Substitutions in a nanobody against a bacterial J domain-containing protein

The target is a bacterial J domain-containing protein, possibly just one domain of it: MSQRDYYEVLEVSKNANEAELKKAYRQKALKFHPDKNPGDQKAEEKFKEASEAYDVLKDSEKRQIYDQFGHDGLKGRGFNGFSGFR

The starting nanobody, numbered sequentially rather than by an antibody scheme, is: QVQLQESGGGLVQPGGSLRLSCSASGSIDSFDAVGWYRQALGKQRELVANILVEGDTYYIDSVKGRFTISRDNAKNMVYLQMNSLKPEDTAVYFCNAIKLFAGPGGSYIKYWGQGTQVTVSS

Computed backbone of the complex, before any changes:
């Protein structure tokens, strides 16, 4: 099953700058935070999804790879949503 | 290590007002959100209000229009102005700060004060 586009996840433009990315991430993560959504498994998934999207898009190297090759490009370079390889 | 210290609690009559203050040992603009939770006797701790570092605020429905959260970054203070207080607002109020960590699993840290008692009774 394919992952959602990270720009769609954060609801930002593909041209979003660092400040816009961080603000969007913060708003999404806190909206789906467990304290506002206790026991809600869908909210937990959206919280994690927002965190992953921001982790990629905040890093200029990962973002360039993502913009060019999508999710598959990140997997091929060891950036599979955690500490990557070069 | 972050330390949060509340003040301003007390006994007040229904309809009265209180202003809670929270001082932080570090810079509050380094947190993603700061805010207030409350815990009534025999109940679970619940979010009351928070304010994001960008200034966006959130309130639970039962306090909207009566409570106002604010922050003063220069003084490292968070405030909760509580107006039109009701017996139902009686609780220990806790200052809280949240720091988010990006990553595949998603994570966060919550920091807590020790609490200040608010009692609304005739």

Every structure and binding outcome here is computed, and none has been measured.

Trial 1. With P to T at position 104 and G to D at position 105, the binder is predicted to underperform the starting design. In CDR3, P104 rests against target G81 and F82, while G105 grazes target K48. The variant has no reliable pose, so any role for the lost proline ring is an inference. The starting design remains the current lead.

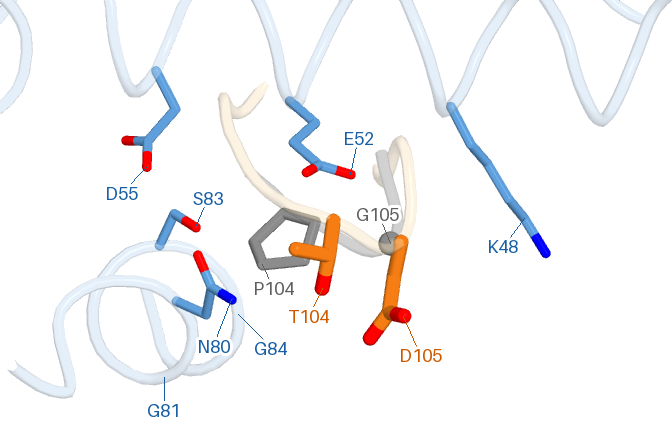
P to T at 104 and G to D at 105 near target K48 and G81, with old side chains gray, new ones orange and target residues blue. In every panel, a dashed line is a polar contact in that particular model; the text counts only contacts that most of the models share.

Trial 2. Under L to I at position 100 and G to A at position 103, predicted affinity goes down. Binder L100 nestles among target Y25, R26, A29, L30 and F47, and the backbone of binder G103 hydrogen-bonds to target S51 and E52. Both substitutions restrict the backbone and may distort CDR3, but the variant cannot be placed confidently enough to tell.

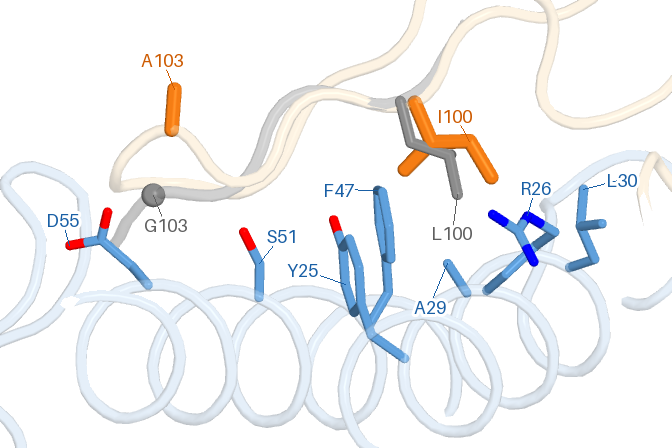
L to I at 100 and G to A at 103, with target Y25, L30, F47 and S51.

Trial 3. If we introduce D to F at position 32 and A to L at position 102, we see much looser predicted binding. D32 in CDR1 forms a salt bridge with target R26, which phenylalanine cannot make. Binder A102 fits against target Y54 and D55, where leucine may be too large. With no dependable pose, either could be responsible.

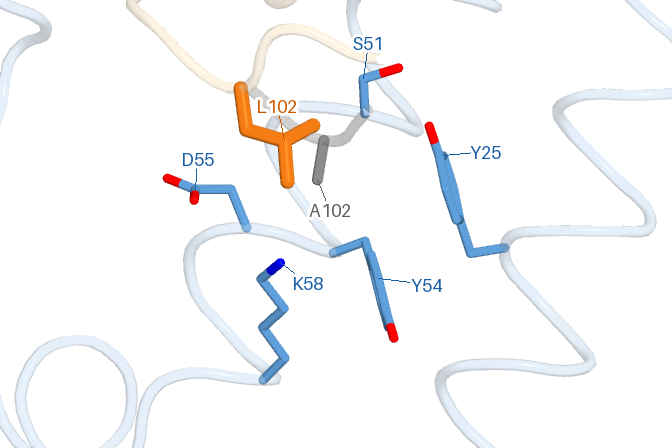
A to L at 102, with target Y54, D55 and K58.

Trial 4. The computed verdict on N to S at position 50 and L to K at position 100 is that they seem to hurt binding badly. N50 in CDR2 only brushes target K36, whereas binder L100 occupies a largely nonpolar site. Burying a charge there, near target R26, is a plausible penalty, although the new contacts are unresolved.

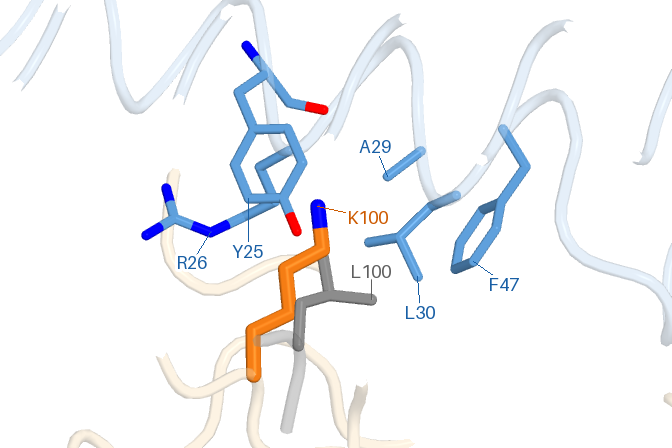
L to K at 100, laid onto the earlier design's pose, with target Y25, R26, L30 and F47.

Trial 5. With D to S at position 32 and L to I at position 100, the binder is predicted to fall far short of the current lead. No trustworthy pose emerges, but serine lacks the charge that pairs with target R26. Trial 2 shares the isoleucine and loses less, which hints that the acid matters without isolating it.

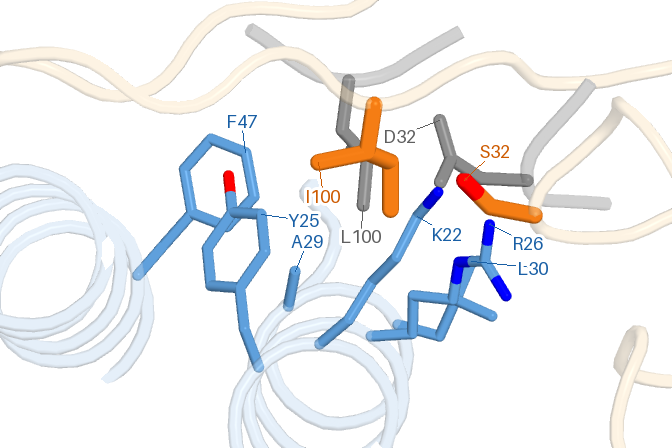
D to S at 32 and L to I at 100, with target K22, R26, L30 and F47.

Trial 6. Under G to P at position 105 and K to H at position 110, predicted affinity goes up. Where glycine skims target K48, proline packs against target F47, K48, S51 and F82. Histidine gives up the lysine's salt bridge to target D35 and only lightly meets target H33 and D35. Elsewhere, target K22 gains a salt bridge with binder D32 and a backbone hydrogen bond with binder L100. The ring's packing and stiffness may outweigh the lost charge pair, though the substitutions are not tested separately. Both carry forward into the current lead.

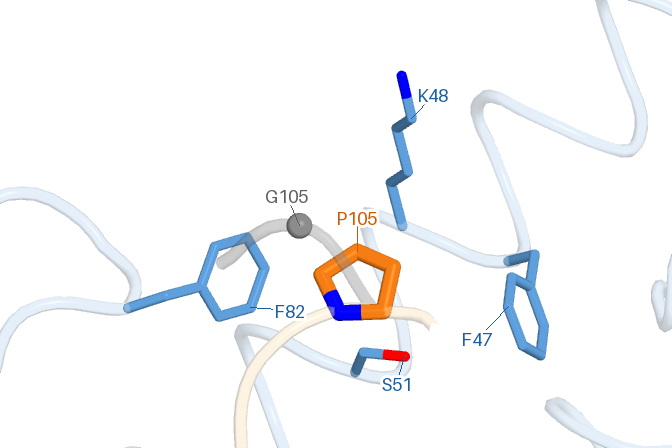
G to P at 105, with target F47, K48, S51 and F82.

Trial 7. If we introduce E to D at position 54 and K to D at position 99, predicted binding stays about level. E54 in CDR2 lies against target K23, salt-bridges target R26 and hydrogen-bonds target Q27, while the shorter aspartate just reaches Q27. Binder position 99 has no stable contact either way. New packing by binder F101 against target K22, Y25 and Y54 may compensate. Neither substitution is kept.

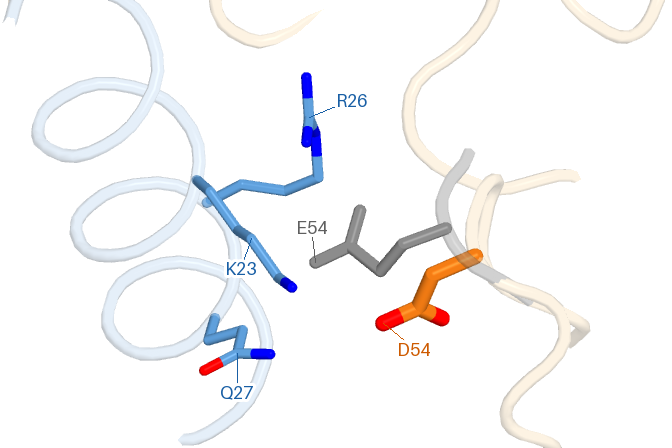
E to D at 54, with target K23, R26 and Q27.

Trial 8. The computed verdict on L to S at position 52 and E to D at position 54 is that they seem to help binding. Binder L52 covers target R26, Q27 and L30, whereas serine scarcely reaches L30. This time binder D54 keeps the salt bridge to target R26 and the packing against target K23, and binder A33 settles onto target L30. A smaller neighbor may let the short acid approach, but that is an inference about the pair. Both join the current lead.

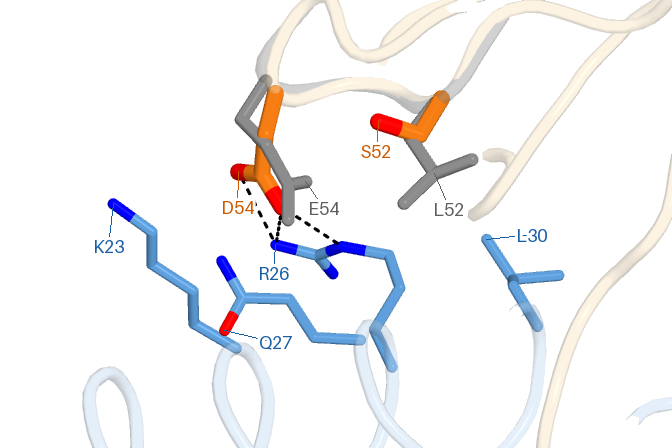
L to S at 52 and E to D at 54, with target K23, R26, Q27 and L30.

Trial 9. With P to G at position 104 and I to E at position 109, the binder is predicted to underperform the current lead. Binder P104 now sits against target F82 and F85, and glycine leaves only a faint contact with target S51. Binder position 109 engages nothing consistently before or after, so losing the ring is the likelier cause.

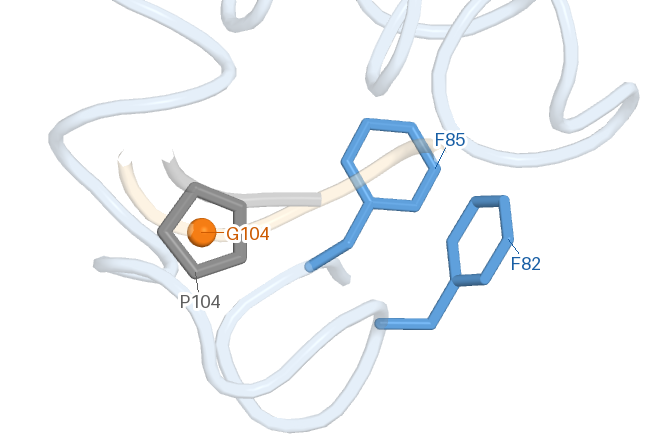
P to G at 104, with target F82 and F85.

Trial 10. Under I to L at position 98 and I to E at position 109, predicted affinity holds roughly steady. Binder I98 brushes target L30, leucine brushes target L30 and H33, and binder position 109 still has no lasting contact. Both sites look peripheral, which supports blaming the glycine in trial 9. The current lead is unchanged.

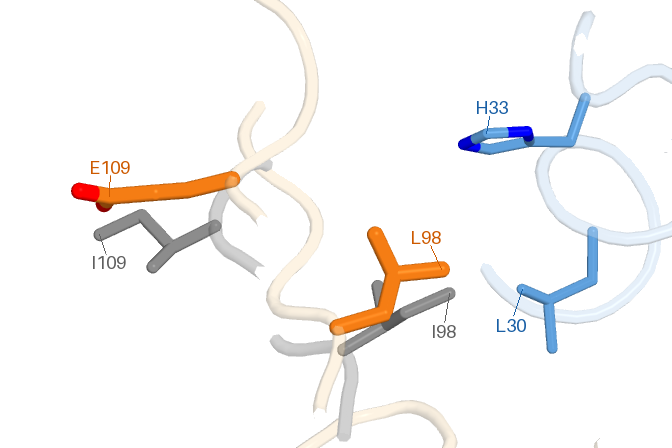
I to L at 98 and I to E at 109, with target L30 and H33.

Trial 11. If we introduce T to I at position 57 and A to P at position 102, we see much looser predicted binding. Neither residue at binder position 57 holds a target contact, and proline meets target Y54 and K58 just as alanine does. Binder P105 loses target F47, but that also happens harmlessly in trial 10. The contacts do not explain this drop.

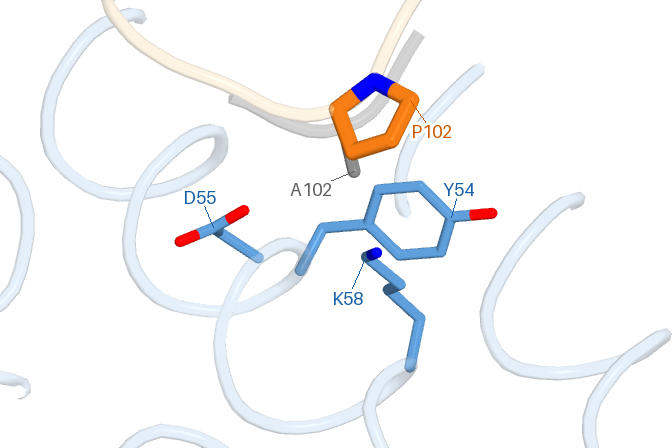
A to P at 102, with target Y54, D55 and K58.

Trial 12. The computed verdict on V to Q at position 53 and H to S at position 110 is that they seem to hurt binding. Glutamine keeps valine's packing against target R26 and adds a hydrogen bond. Serine turns histidine's light contact with target D35 into a hydrogen bond too. However, binder Y37 loses its bond to target D35, and binder L100 its bond to target K22, so the new polar contacts may merely replace better ones.

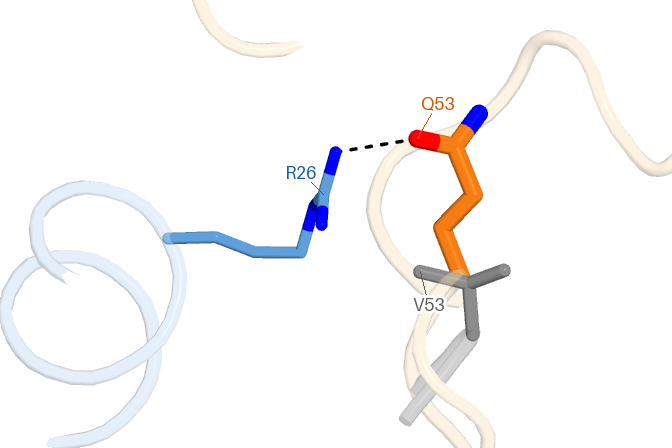
V to Q at 53, with target R26.

Trial 13. With S to M at position 52 and D to E at position 54, the binder is predicted to trail the current lead by a wide margin. Methionine restores packing against target R26, Q27 and L30, and glutamate retains the R26 salt bridge, while binder P104 loses target F85. The contacts hardly explain so large a loss, though the direction agrees with trial 8 in favoring the shorter pair.

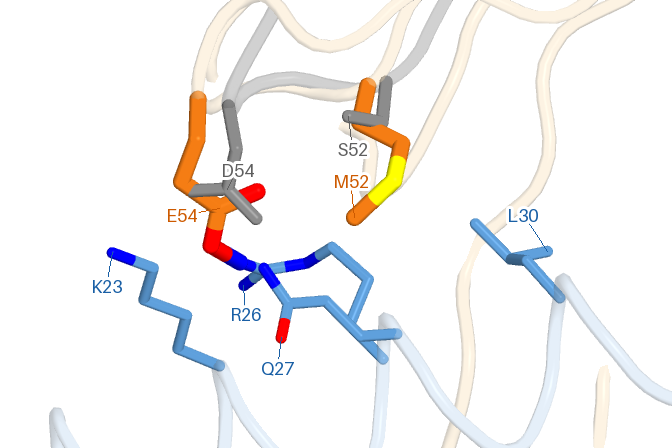
S to M at 52 and D to E at 54, with target K23, R26, Q27 and L30.

Trial 14. Under D to V at position 54 and P to L at position 105, predicted affinity goes down sharply. Valine forfeits the salt bridge to target R26. Leucine only grazes target K48, where proline packs against target F47, K48 and F82. A charge pair and a nonpolar fit disappear together, so both may contribute.

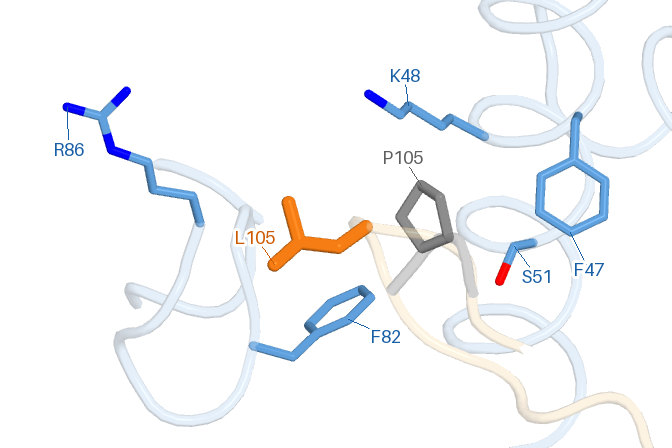
P to L at 105, with target F47, K48, S51 and F82.

Trial 15. If we introduce L to R at position 100 and G to Y at position 103, we see far looser predicted binding. Binder L100 lies against target R26, A29 and L30, and binder G103 now makes a backbone hydrogen bond to target D55. The variant's placement is uncertain, but as in trial 4, a positive charge probably suits the leucine's site poorly.

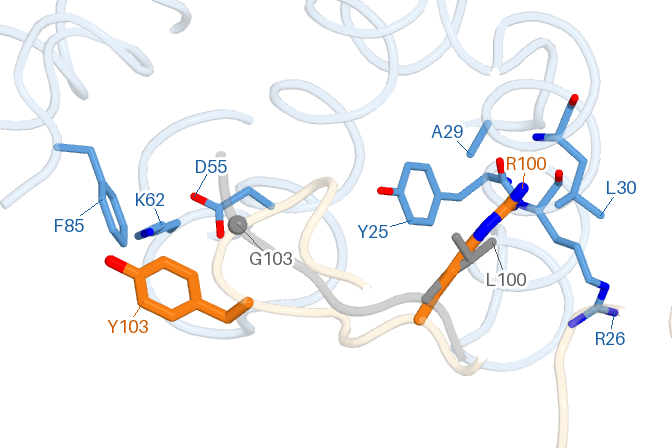
L to R at 100 and G to Y at 103, laid onto the earlier design's pose, with target R26, L30 and D55.

Trial 16. The computed verdict on A to F at position 33 and G to Y at position 103 is that they seem to hurt binding. Phenylalanine extends alanine's contact with target L30 to target R26, but binder L100 loses its hold on L30. Tyrosine trades glycine's backbone hydrogen bond for glancing contacts with target S51 and D55. Either bulky ring could be displacing CDR3.

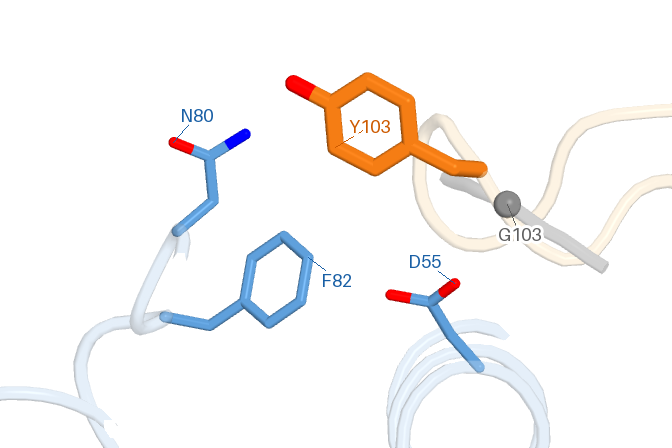
G to Y at 103, with target D55, N80 and F82.

Trial 17. With D to Y at position 32 and A to E at position 102, the binder is predicted to do far worse than the current lead. Tyrosine cannot reproduce the aspartate's salt bridges to target K22 and R26. Glutamate brings bulk and charge to alanine's seat on target Y54 and K58, near the acidic target D55. Both explanations are tentative without a reliable pose.

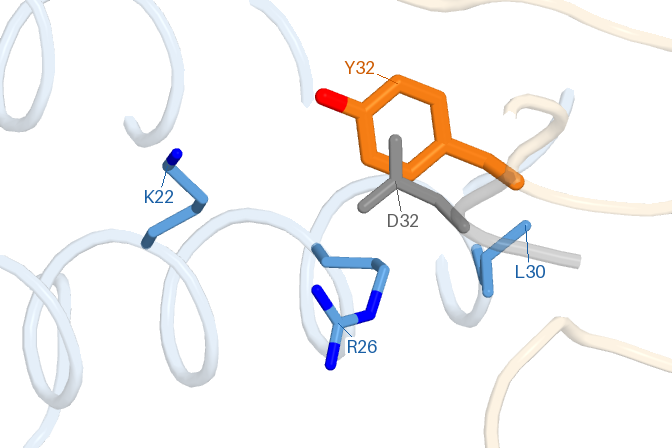
D to Y at 32, with target K22, R26 and L30.

Trial 18. Under Y to S at position 58 and P to I at position 104, predicted affinity falls steeply. Serine swaps tyrosine's packing against target K36 for a hydrogen bond. Isoleucine abandons proline's contacts with target F82 and F85 and finds no stable replacement, suggesting that hydrophobicity alone is not enough there. Either loss could matter, and neither substitution is kept.

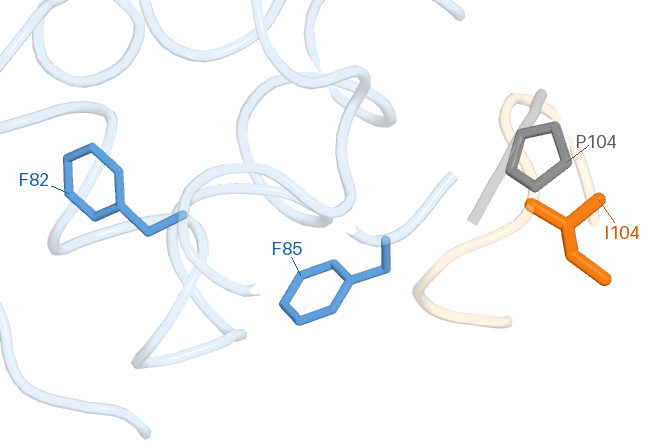
P to I at 104, with target F82 and F85.

The best design overall comes from trial 8, carrying L to S at position 52, E to D at position 54, G to P at position 105 and K to H at position 110. It is predicted to bind far better than the start, with moderate confidence in its modelled interface.

Its sequence is: QVQLQESGGGLVQPGGSLRLSCSASGSIDSFDAVGWYRQALGKQRELVANISVDGDTYYIDSVKGRFTISRDNAKNMVYLQMNSLKPEDTAVYFCNAIKLFAGPPGSYIHYWGQGTQVTVSS

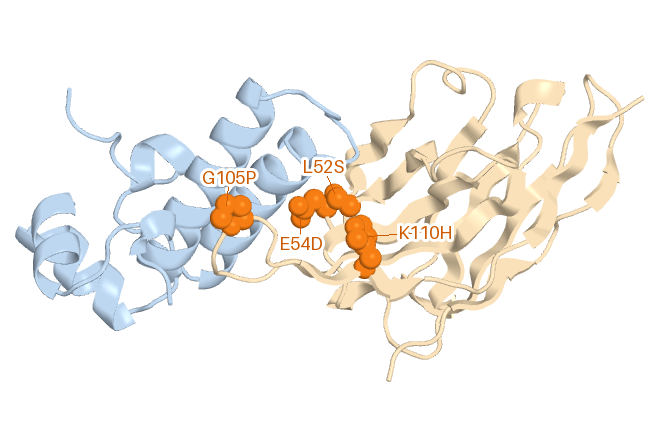
The whole final complex, with the target pale blue, the binder pale orange and side chains that differ from the start as orange spheres.

Along the target's basic K22, K23 and R26, the predictions favor aspartates at binder positions 32 and 54, with a small serine at 52. Binder A33 and V53 add compact packing against target L30 and R26. The target's D35 and K36 loop is held by binder Y37, L47 and Y58, while binder Y108, never varied, covers target H33 and F47.

In CDR3, the predictions favor leucine at 100 against target A29 and L30, alanine at 102 against target Y54 and K58, and glycine at 103 for backbone bonding to target D55. Prolines at binder positions 104 and 105 suit the aromatic surface of target F47, F82 and F85.

Because every trial pairs two substitutions, these single-position preferences are inferences. On the binder, the predictions argue against removing the acids at 32 or 54, lengthening 52 and 54 together, placing a positive charge or isoleucine at 100, enlarging 102 or 103, and replacing either CDR3 proline. Extra hydrogen bonds or packing do not by themselves bring better predicted binding.